The binder covers a largely nonpolar surface of the phage head closure protein from Variovorax, where helices, strands and loops meet. It is a nanobody, with three variable loops called CDR1, CDR2 and CDR3.

Target: MRAGALRRRVTLQSRSTDRDAYGQQSNVWTDYMTEVPADVQSLTGRALEVAQSVYSEVSHLIVVRYSDLLSDPAKVATLRAVYVNGGTTRYFNIGAAINVDEFNREINLYASEGLNRG

Starting nanobody: QVQLVESGGGLVQPGGSLRLSCAASGFTSGGLLMGWFRQDPGKEREFVAALELVFESTAYADSVKGRFTISRDNAKNTLYLQMNNPKPEDTAVYYCARTRGSGGTYRPSNYGYWGQGTQVTVSS

In silico complex, binder last:
């Protein structure tokens, strides 16, 4: 990672555990962590090819700093990332959260971009 | 189905070298982190090294830094552990492992796929 690479901000959201009247999971997303420093990059070339061999919908890597709220990678993989850039809101479904160096450095979020309003 | 098969274990002299291999298949549904762990009888599995498959970032236990190298041959779907200058305390069963999805490097509980293990014995 280049110095100063976490220049963007995302909001990580969790899906509500509430159920609707039919017992189905709610389409409501609530803030889990706001204004998270991040690097948001498209995967291209060989990196995209390797990632898509495992997660066919993956398109992006989002890098965030480790924090105690992100200590459980399985929980992190249930979140979505919301990125607002120049008035445009982009939504990323997190497919995998990978913490290569657990000594509180960074977490790689492999994500697909989509229209994920819930 | 993901399958991991280790090979290359055996007897090695201190100061020599040995390379472990882990043949992996069934990558269509697996995590992006692979690693090597080792275990003495009656003890918990101990982290040795890990590699993230997309960018090949690596992490090492302090006890092996500078002596062991993890690498991957994408064309052969094979993970390697090059063990240079092994010491008697490196004697253990070595396991190849892979996450099911998300995970971190150090904890065996983050890994959902495991090989059968290969014995490495470092004699004096």
């Amino acid at each position: 990672m280049r110095a100063g690479a976490l220049r963007r901000r995302v909001t990580l959201q969790s899906r509500s555990t509430d159920r609707d009247a039919y017992g189905q999971q709610s389409n409501v997303w609530t803030d889990y962590m706001t204004e998270v420093p991040a690097d948001v990059q498209s995967l291209t070339g060989r990196a995209l090819e390797v990632a898509q061999s495992v997660y066919s919908e993956v398109s992006h890597l989002i890098v965030v700093r480790y924090s105690d709220l992100l200590s459980d990678p399985a929980k992190v993989a249930t979140l979505r990332a919301v990125y607002v850039n120049g008035g445009t809101t982009r939504y990323f479904n997190i497919g995998a959260a990978i913490n290569v160096d657990e000594f509180n450095r960074e977490i790689n979020l492999y994500a697909s971009e989509g229209l994920n309003r819930g | 189905q993901v399958q991991l098969v280790e090979s290359g274990g055996g007897l090695v002299q201190p100061g020599g070298s040995l390379r472990l291999s882990c043949a992996a298949s069934g990558f269509t549904s697996g995590g992006l982190l692979m690693g090597w762990f080792r275990q003495d009888p009656g003890k918990e599995r101990e982290f040795v090294a890990a590699l993230e498959l997309v960018f090949e970032s690596t992490a090492y236990a302090d006890s092996v830094k500078g002596r062991f190298t993890i690498s991957r041959d994408n064309a052969k779907n094979t993970l390697y552990l090059q063990m240079n200058n092994p010491k008697p305390e490196d004697t253990a069963v070595y396991y190849c492992a892979r996450t099911r999805g998300s995970g971190g490097t150090y904890r065996p509980s983050n890994y959902g796929y495991w090989g059968q293990g290969t014995q490495v014995t470092v004699s004096s």

All structures and verdicts on binding here are computed predictions, and none has been tested by experiment. Numbering runs sequentially along each chain, and residues belong to the binder unless marked as the target's. Each mutant is made from the best design so far, called the template.

Problem. N110 in CDR3 only grazes target E102. Does N110D make this a better binder?

Solution. Yes, the prediction says it does, and the mutant becomes the template. D110 lightly touches target P73, while S102 loses a hydrogen bond to that proline's backbone. These contacts do not explain the gain.

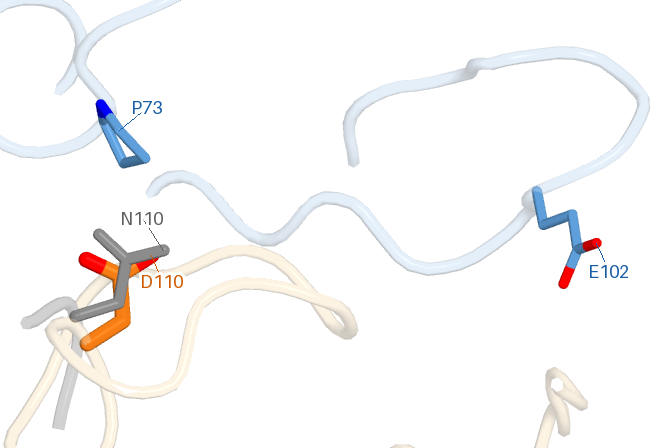
N110D near target P73 and E102, with the old side chain gray, the new one orange and target residues blue. Here and below, any dashes link polar atoms that lie close in one sampled model; a bond that most other predictions lack is treated as absent in the text.

Problem. E52 in CDR2 rests on target V100 and hydrogen-bonds to target Y110. S102 in CDR3 lies against target P73 and A97, bonding to the latter's backbone. Do E52T and S102D together damage binding?

Solution. They do: predicted binding suffers badly, and the template stays. No reliable pose emerges. Threonine may be too short to reach the tyrosine, or aspartate may put a charge in nonpolar surroundings, but the two effects cannot be separated.

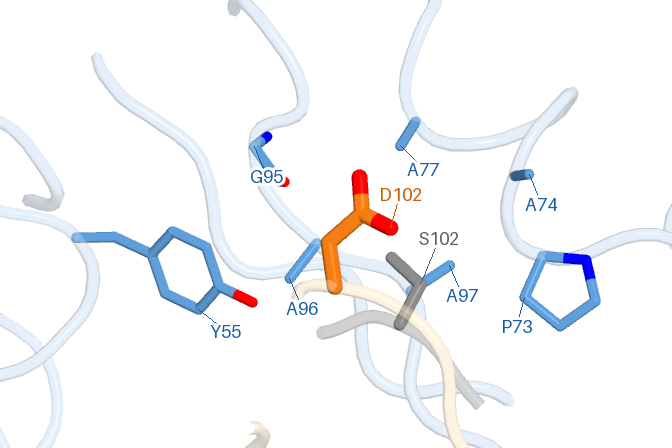
S102D laid onto the earlier design's pose, near target P73, A74, A77 and A97.

Problem. V54 in CDR2 nestles against target A47, A51 and Y110. Does V54I make the nanobody bind better?

Solution. No, it is predicted to bind far worse and is dropped. The model cannot place it with confidence. Isoleucine adds just one carbon, which suggests that valine already fills the space against the target helix.

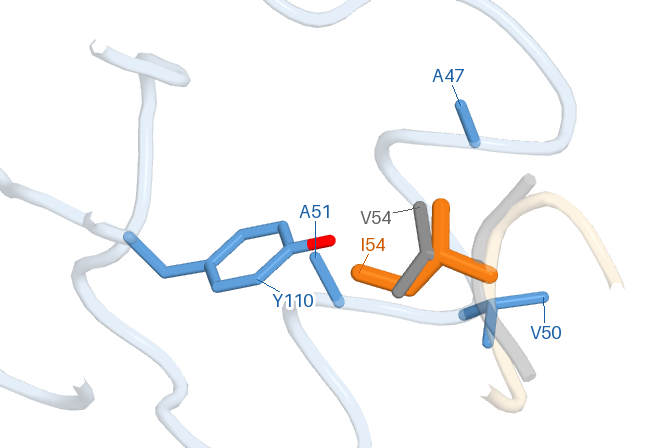
V54I beside target A47, V50, A51 and Y110.

Problem. L33 in CDR1 leans on target I98. Which binds more strongly, L33M or the template?

Solution. Neither; they look equivalent in the prediction, so leucine stays. Methionine keeps target I98 and reaches target V100, amid small contact shifts in the other loops. Either nonpolar chain seems adequate here.

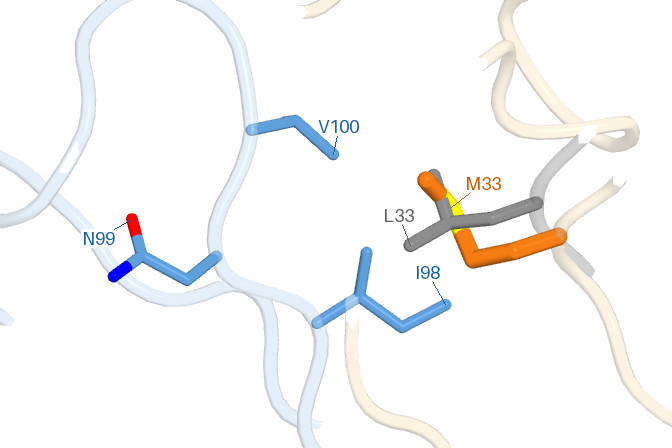
L33M with target I98, N99 and V100.

Problem. In CDR3, T105 forms a backbone-to-backbone hydrogen bond with target N99 and touches target V100. Y106 lies against target E102 and bonds to its backbone. How do T105S and Y106L together look for binding?

Solution. Promising: predicted binding improves, and both are carried forward. S105 sits against target N99, L106 contacts target V100 and E102, and the G101 backbone gains a hydrogen bond to target Y55. Leucine may suit the nonpolar valine, or the smaller side chains may let the loop settle, but neither replacement can be credited alone.

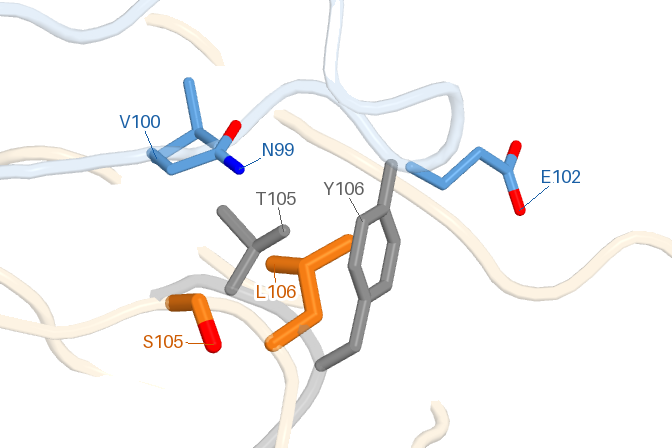
T105S and Y106L near target N99, V100 and E102.

Problem. S57 in CDR2 just brushes target V100, and T99 in CDR3 has no lasting target contact. Will S57I with T99A let the binder engage more strongly?

Solution. Yes, more strongly in the model, and this mutant is the new template. I57 presses on target V100, while A99 still makes no steady contact. L32 trades target I98 for target A51, and E52 leaves target V100. Covering valine with isoleucine is a plausible benefit, though A99 could be helping through loop shape.

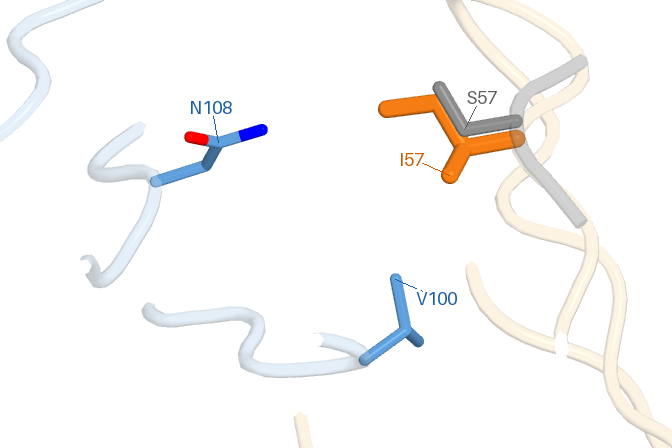
S57I near target V100 and N108.

Problem. F55 in CDR2 lies across target L43, A47, L61 and Y110. Does F55P make a better binder?

Solution. No, a far worse one by prediction, and F55 is retained. The mutant has no dependable pose. Proline probably cannot cover this hydrophobic patch as an aromatic ring does, and its constrained backbone may distort the loop.

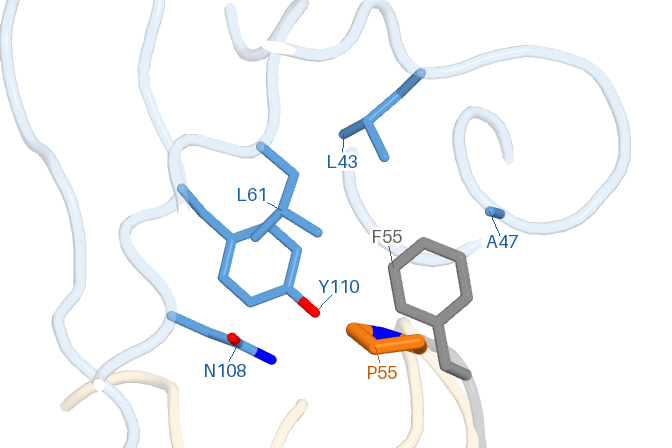
F55P laid onto the earlier design's pose, with target L43, A47, L61 and Y110.

Problem. F55 covers that same patch, and I57 contacts target V100. Does combining F55Y and I57T harm binding?

Solution. It doesn't; predicted binding is stable, and the template is unchanged. The new tyrosine keeps target L43, A47 and L61 but loses target Y110, and T57 still meets target V100. Preserving an aromatic ring and a branched side chain apparently preserves enough packing.

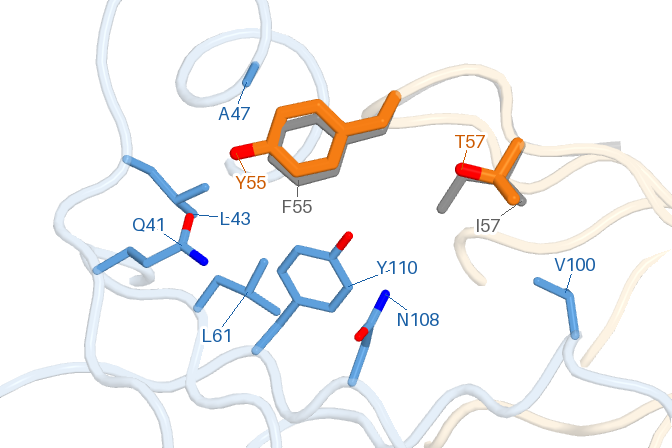
F55Y and I57T with target L43, A47, L61, V100 and Y110.

Problem. The backbone of G101 in CDR3 hydrogen-bonds to target Y55. Does G101A improve binding?

Solution. No, modelled binding stays about the same, so glycine remains. Alanine lacks the bond and only skims target G95 and A96. That hydrogen bond therefore seems dispensable.

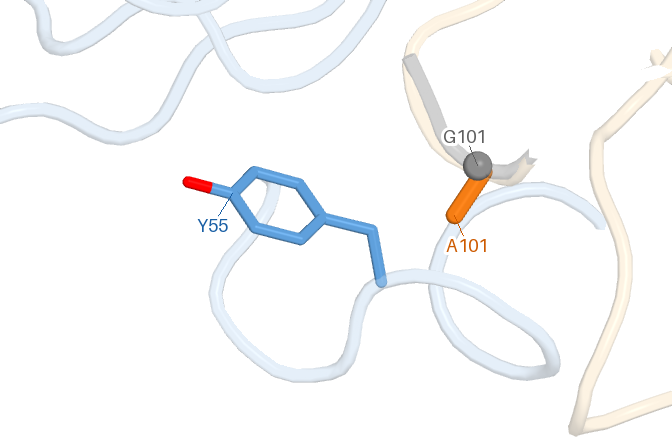
G101A near target Y55.

Problem. In CDR3, S102 pairs backbone to backbone with target A97, and G103 passes lightly over target P73, A96, A97 and I98. Which binds more strongly, the template or a mutant with S102I and G103K?

Solution. The template does, by a wide predicted margin. I102 meets target A74 and A77 but loses the backbone bond, and K103 makes only glancing contacts. L32 loses target A51, and both L33 and E52 lose target I98. Extra bulk at either position may push the loop off the target strand and disturb its neighbors.

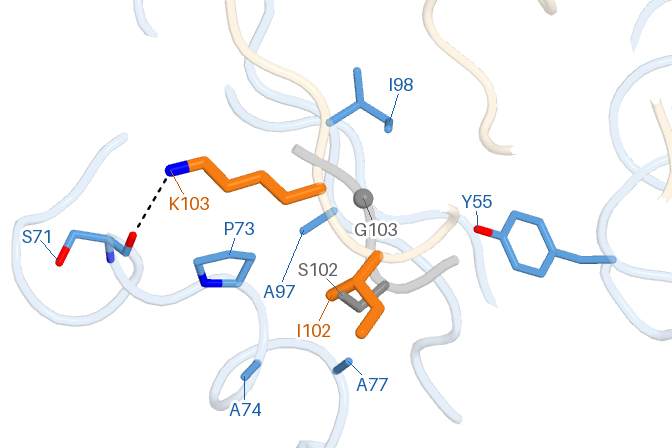
S102I and G103K among target P73, A74, A77, A97 and I98.

Problem. T28 in CDR1 makes faint contact with target S53 and V54. How does T28E look for binding?

Solution. Unremarkable, with predicted binding unchanged, and it is not kept. Glutamate touches the same residues just as faintly. At this rim position the charge probably stays in water.

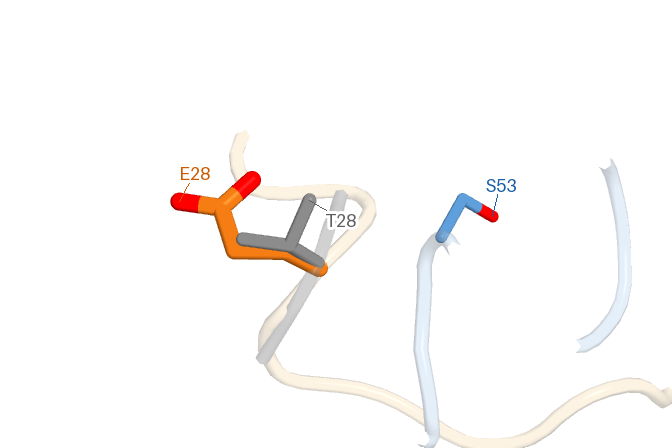
T28E near target S53.

Problem. S105 in CDR3 rests against target N99. Will S105G let the binder engage more strongly?

Solution. No, about as strongly in the prediction, so serine stays. Glycine hardly reaches target N99, and D110 loses the packing it has by now made with target P73. The serine side chain appears to contribute little.

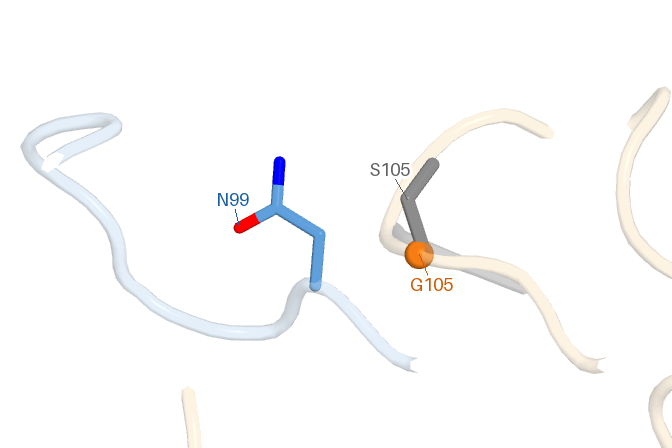
S105G beside target N99.

Problem. G30 in CDR1 grazes target V54, and G103 in CDR3 skims target P73 and A96 through I98. Do G30F and G103Y together make a better binder?

Solution. No, the computed result is far worse, and both are discarded. F30 still only grazes target V54, while Y103 lies on target S71, P73 and A97. E52 shifts its packing from target I98 to target Y110, and L32 and D110 lose target A51 and P73 respectively. Target R46 gains a salt bridge with E56 but also comes near the like-charged R72. As with lysine, crowding at 103 may shift the binder, although F30 could share the blame.

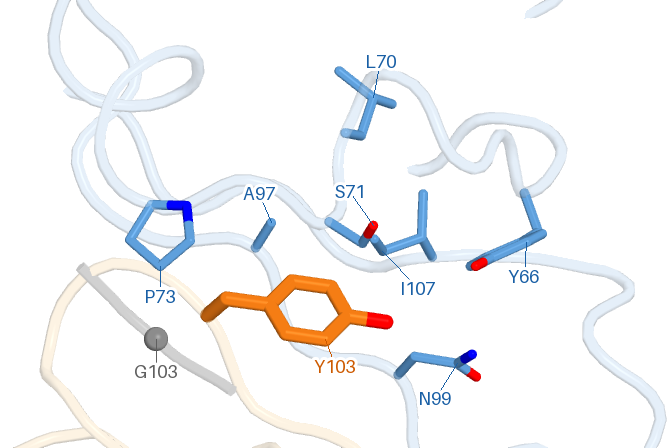
G103Y near target S71, P73, A97 and N99.

Problem. L32 in CDR1 fits against target A51, V54, Y55 and Y110. Does L32V weaken binding?

Solution. It doesn't; expected binding holds steady, and the template keeps leucine. Valine retains target V54 and Y55 and exchanges the other two for target I98, which E52 no longer contacts. This hydrophobic site seems to accept a smaller aliphatic chain.

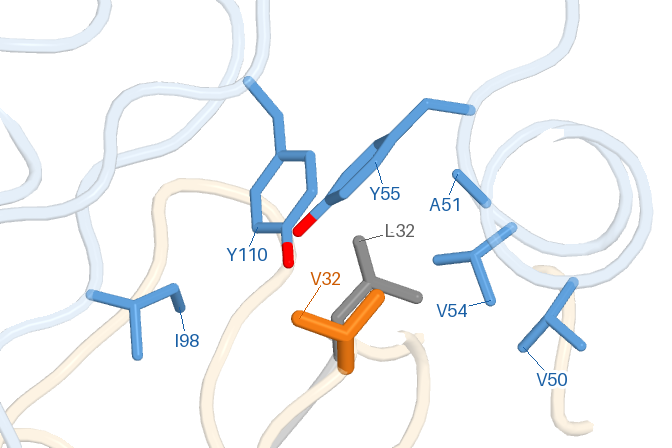
L32V among target A51, V54, Y55, I98 and Y110.

Problem. R107 in CDR3 hydrogen-bonds to the backbone of target S71. Does R107M help the nanobody bind?

Solution. No, predicted binding is about the same, and arginine remains. Methionine makes no persistent target contact. The lost bond is probably worth little because water can take its place.

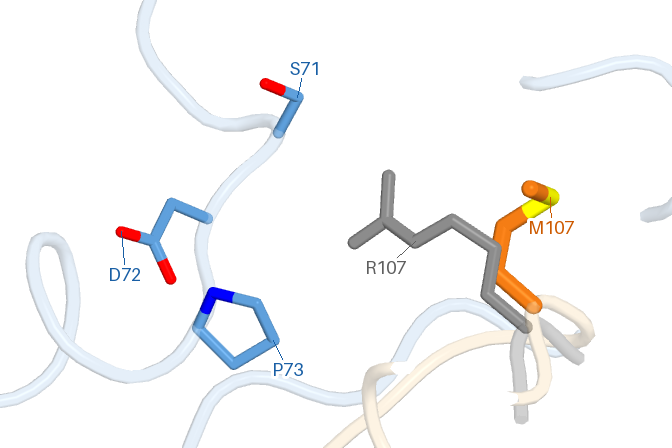
R107M near target S71, D72 and P73.

The best design overall carries S57I, T99A, T105S, Y106L and N110D. It has a confidently modelled interface and is predicted to bind far better than the starting nanobody.

Final nanobody: QVQLVESGGGLVQPGGSLRLSCAASGFTSGGLLMGWFRQDPGKEREFVAALELVFEITAYADSVKGRFTISRDNAKNTLYLQMNNPKPEDTAVYYCARARGSGGSLRPSDYGYWGQGTQVTVSS

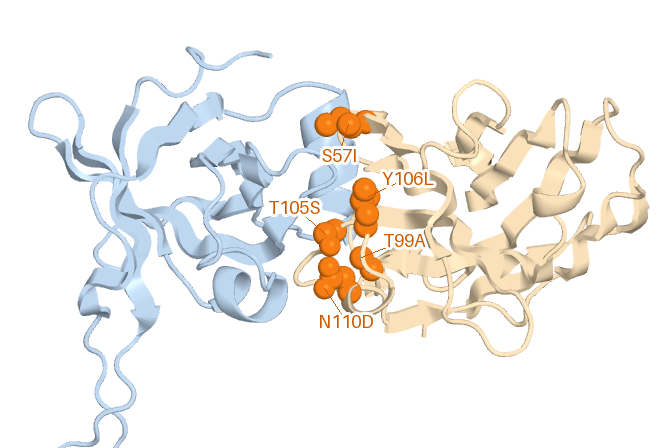
The final complex, with the target pale blue, the binder pale orange and side chains that differ from the start as orange spheres.

On this target, the predictions favor closely fitted nonpolar side chains alongside backbone pairing. In CDR2, they favor valine at 54 against target A47 and A51, and an aromatic ring at 55 over target L43 and L61. E52 supplies a hydrogen bond to target Y110. Aliphatic chains suit 32, against target V54 and Y55, and 33, against target I98. Target V100 is covered by I57 and L106, each adopted as part of a pair, and threonine at 57 is tolerated alongside F55Y.

In CDR3, the predictions favor a slim stretch in which S102 and G104 bond backbone to backbone with target A97, and G104 also with target N99. Aspartate is preferred to asparagine at 110 for unclear reasons, while 28, 101, 105 and 107 tolerate the replacements tried. The changes to avoid are isoleucine at 54, proline at 55 and, on the evidence of paired replacements only, added bulk or charge at 102 and 103.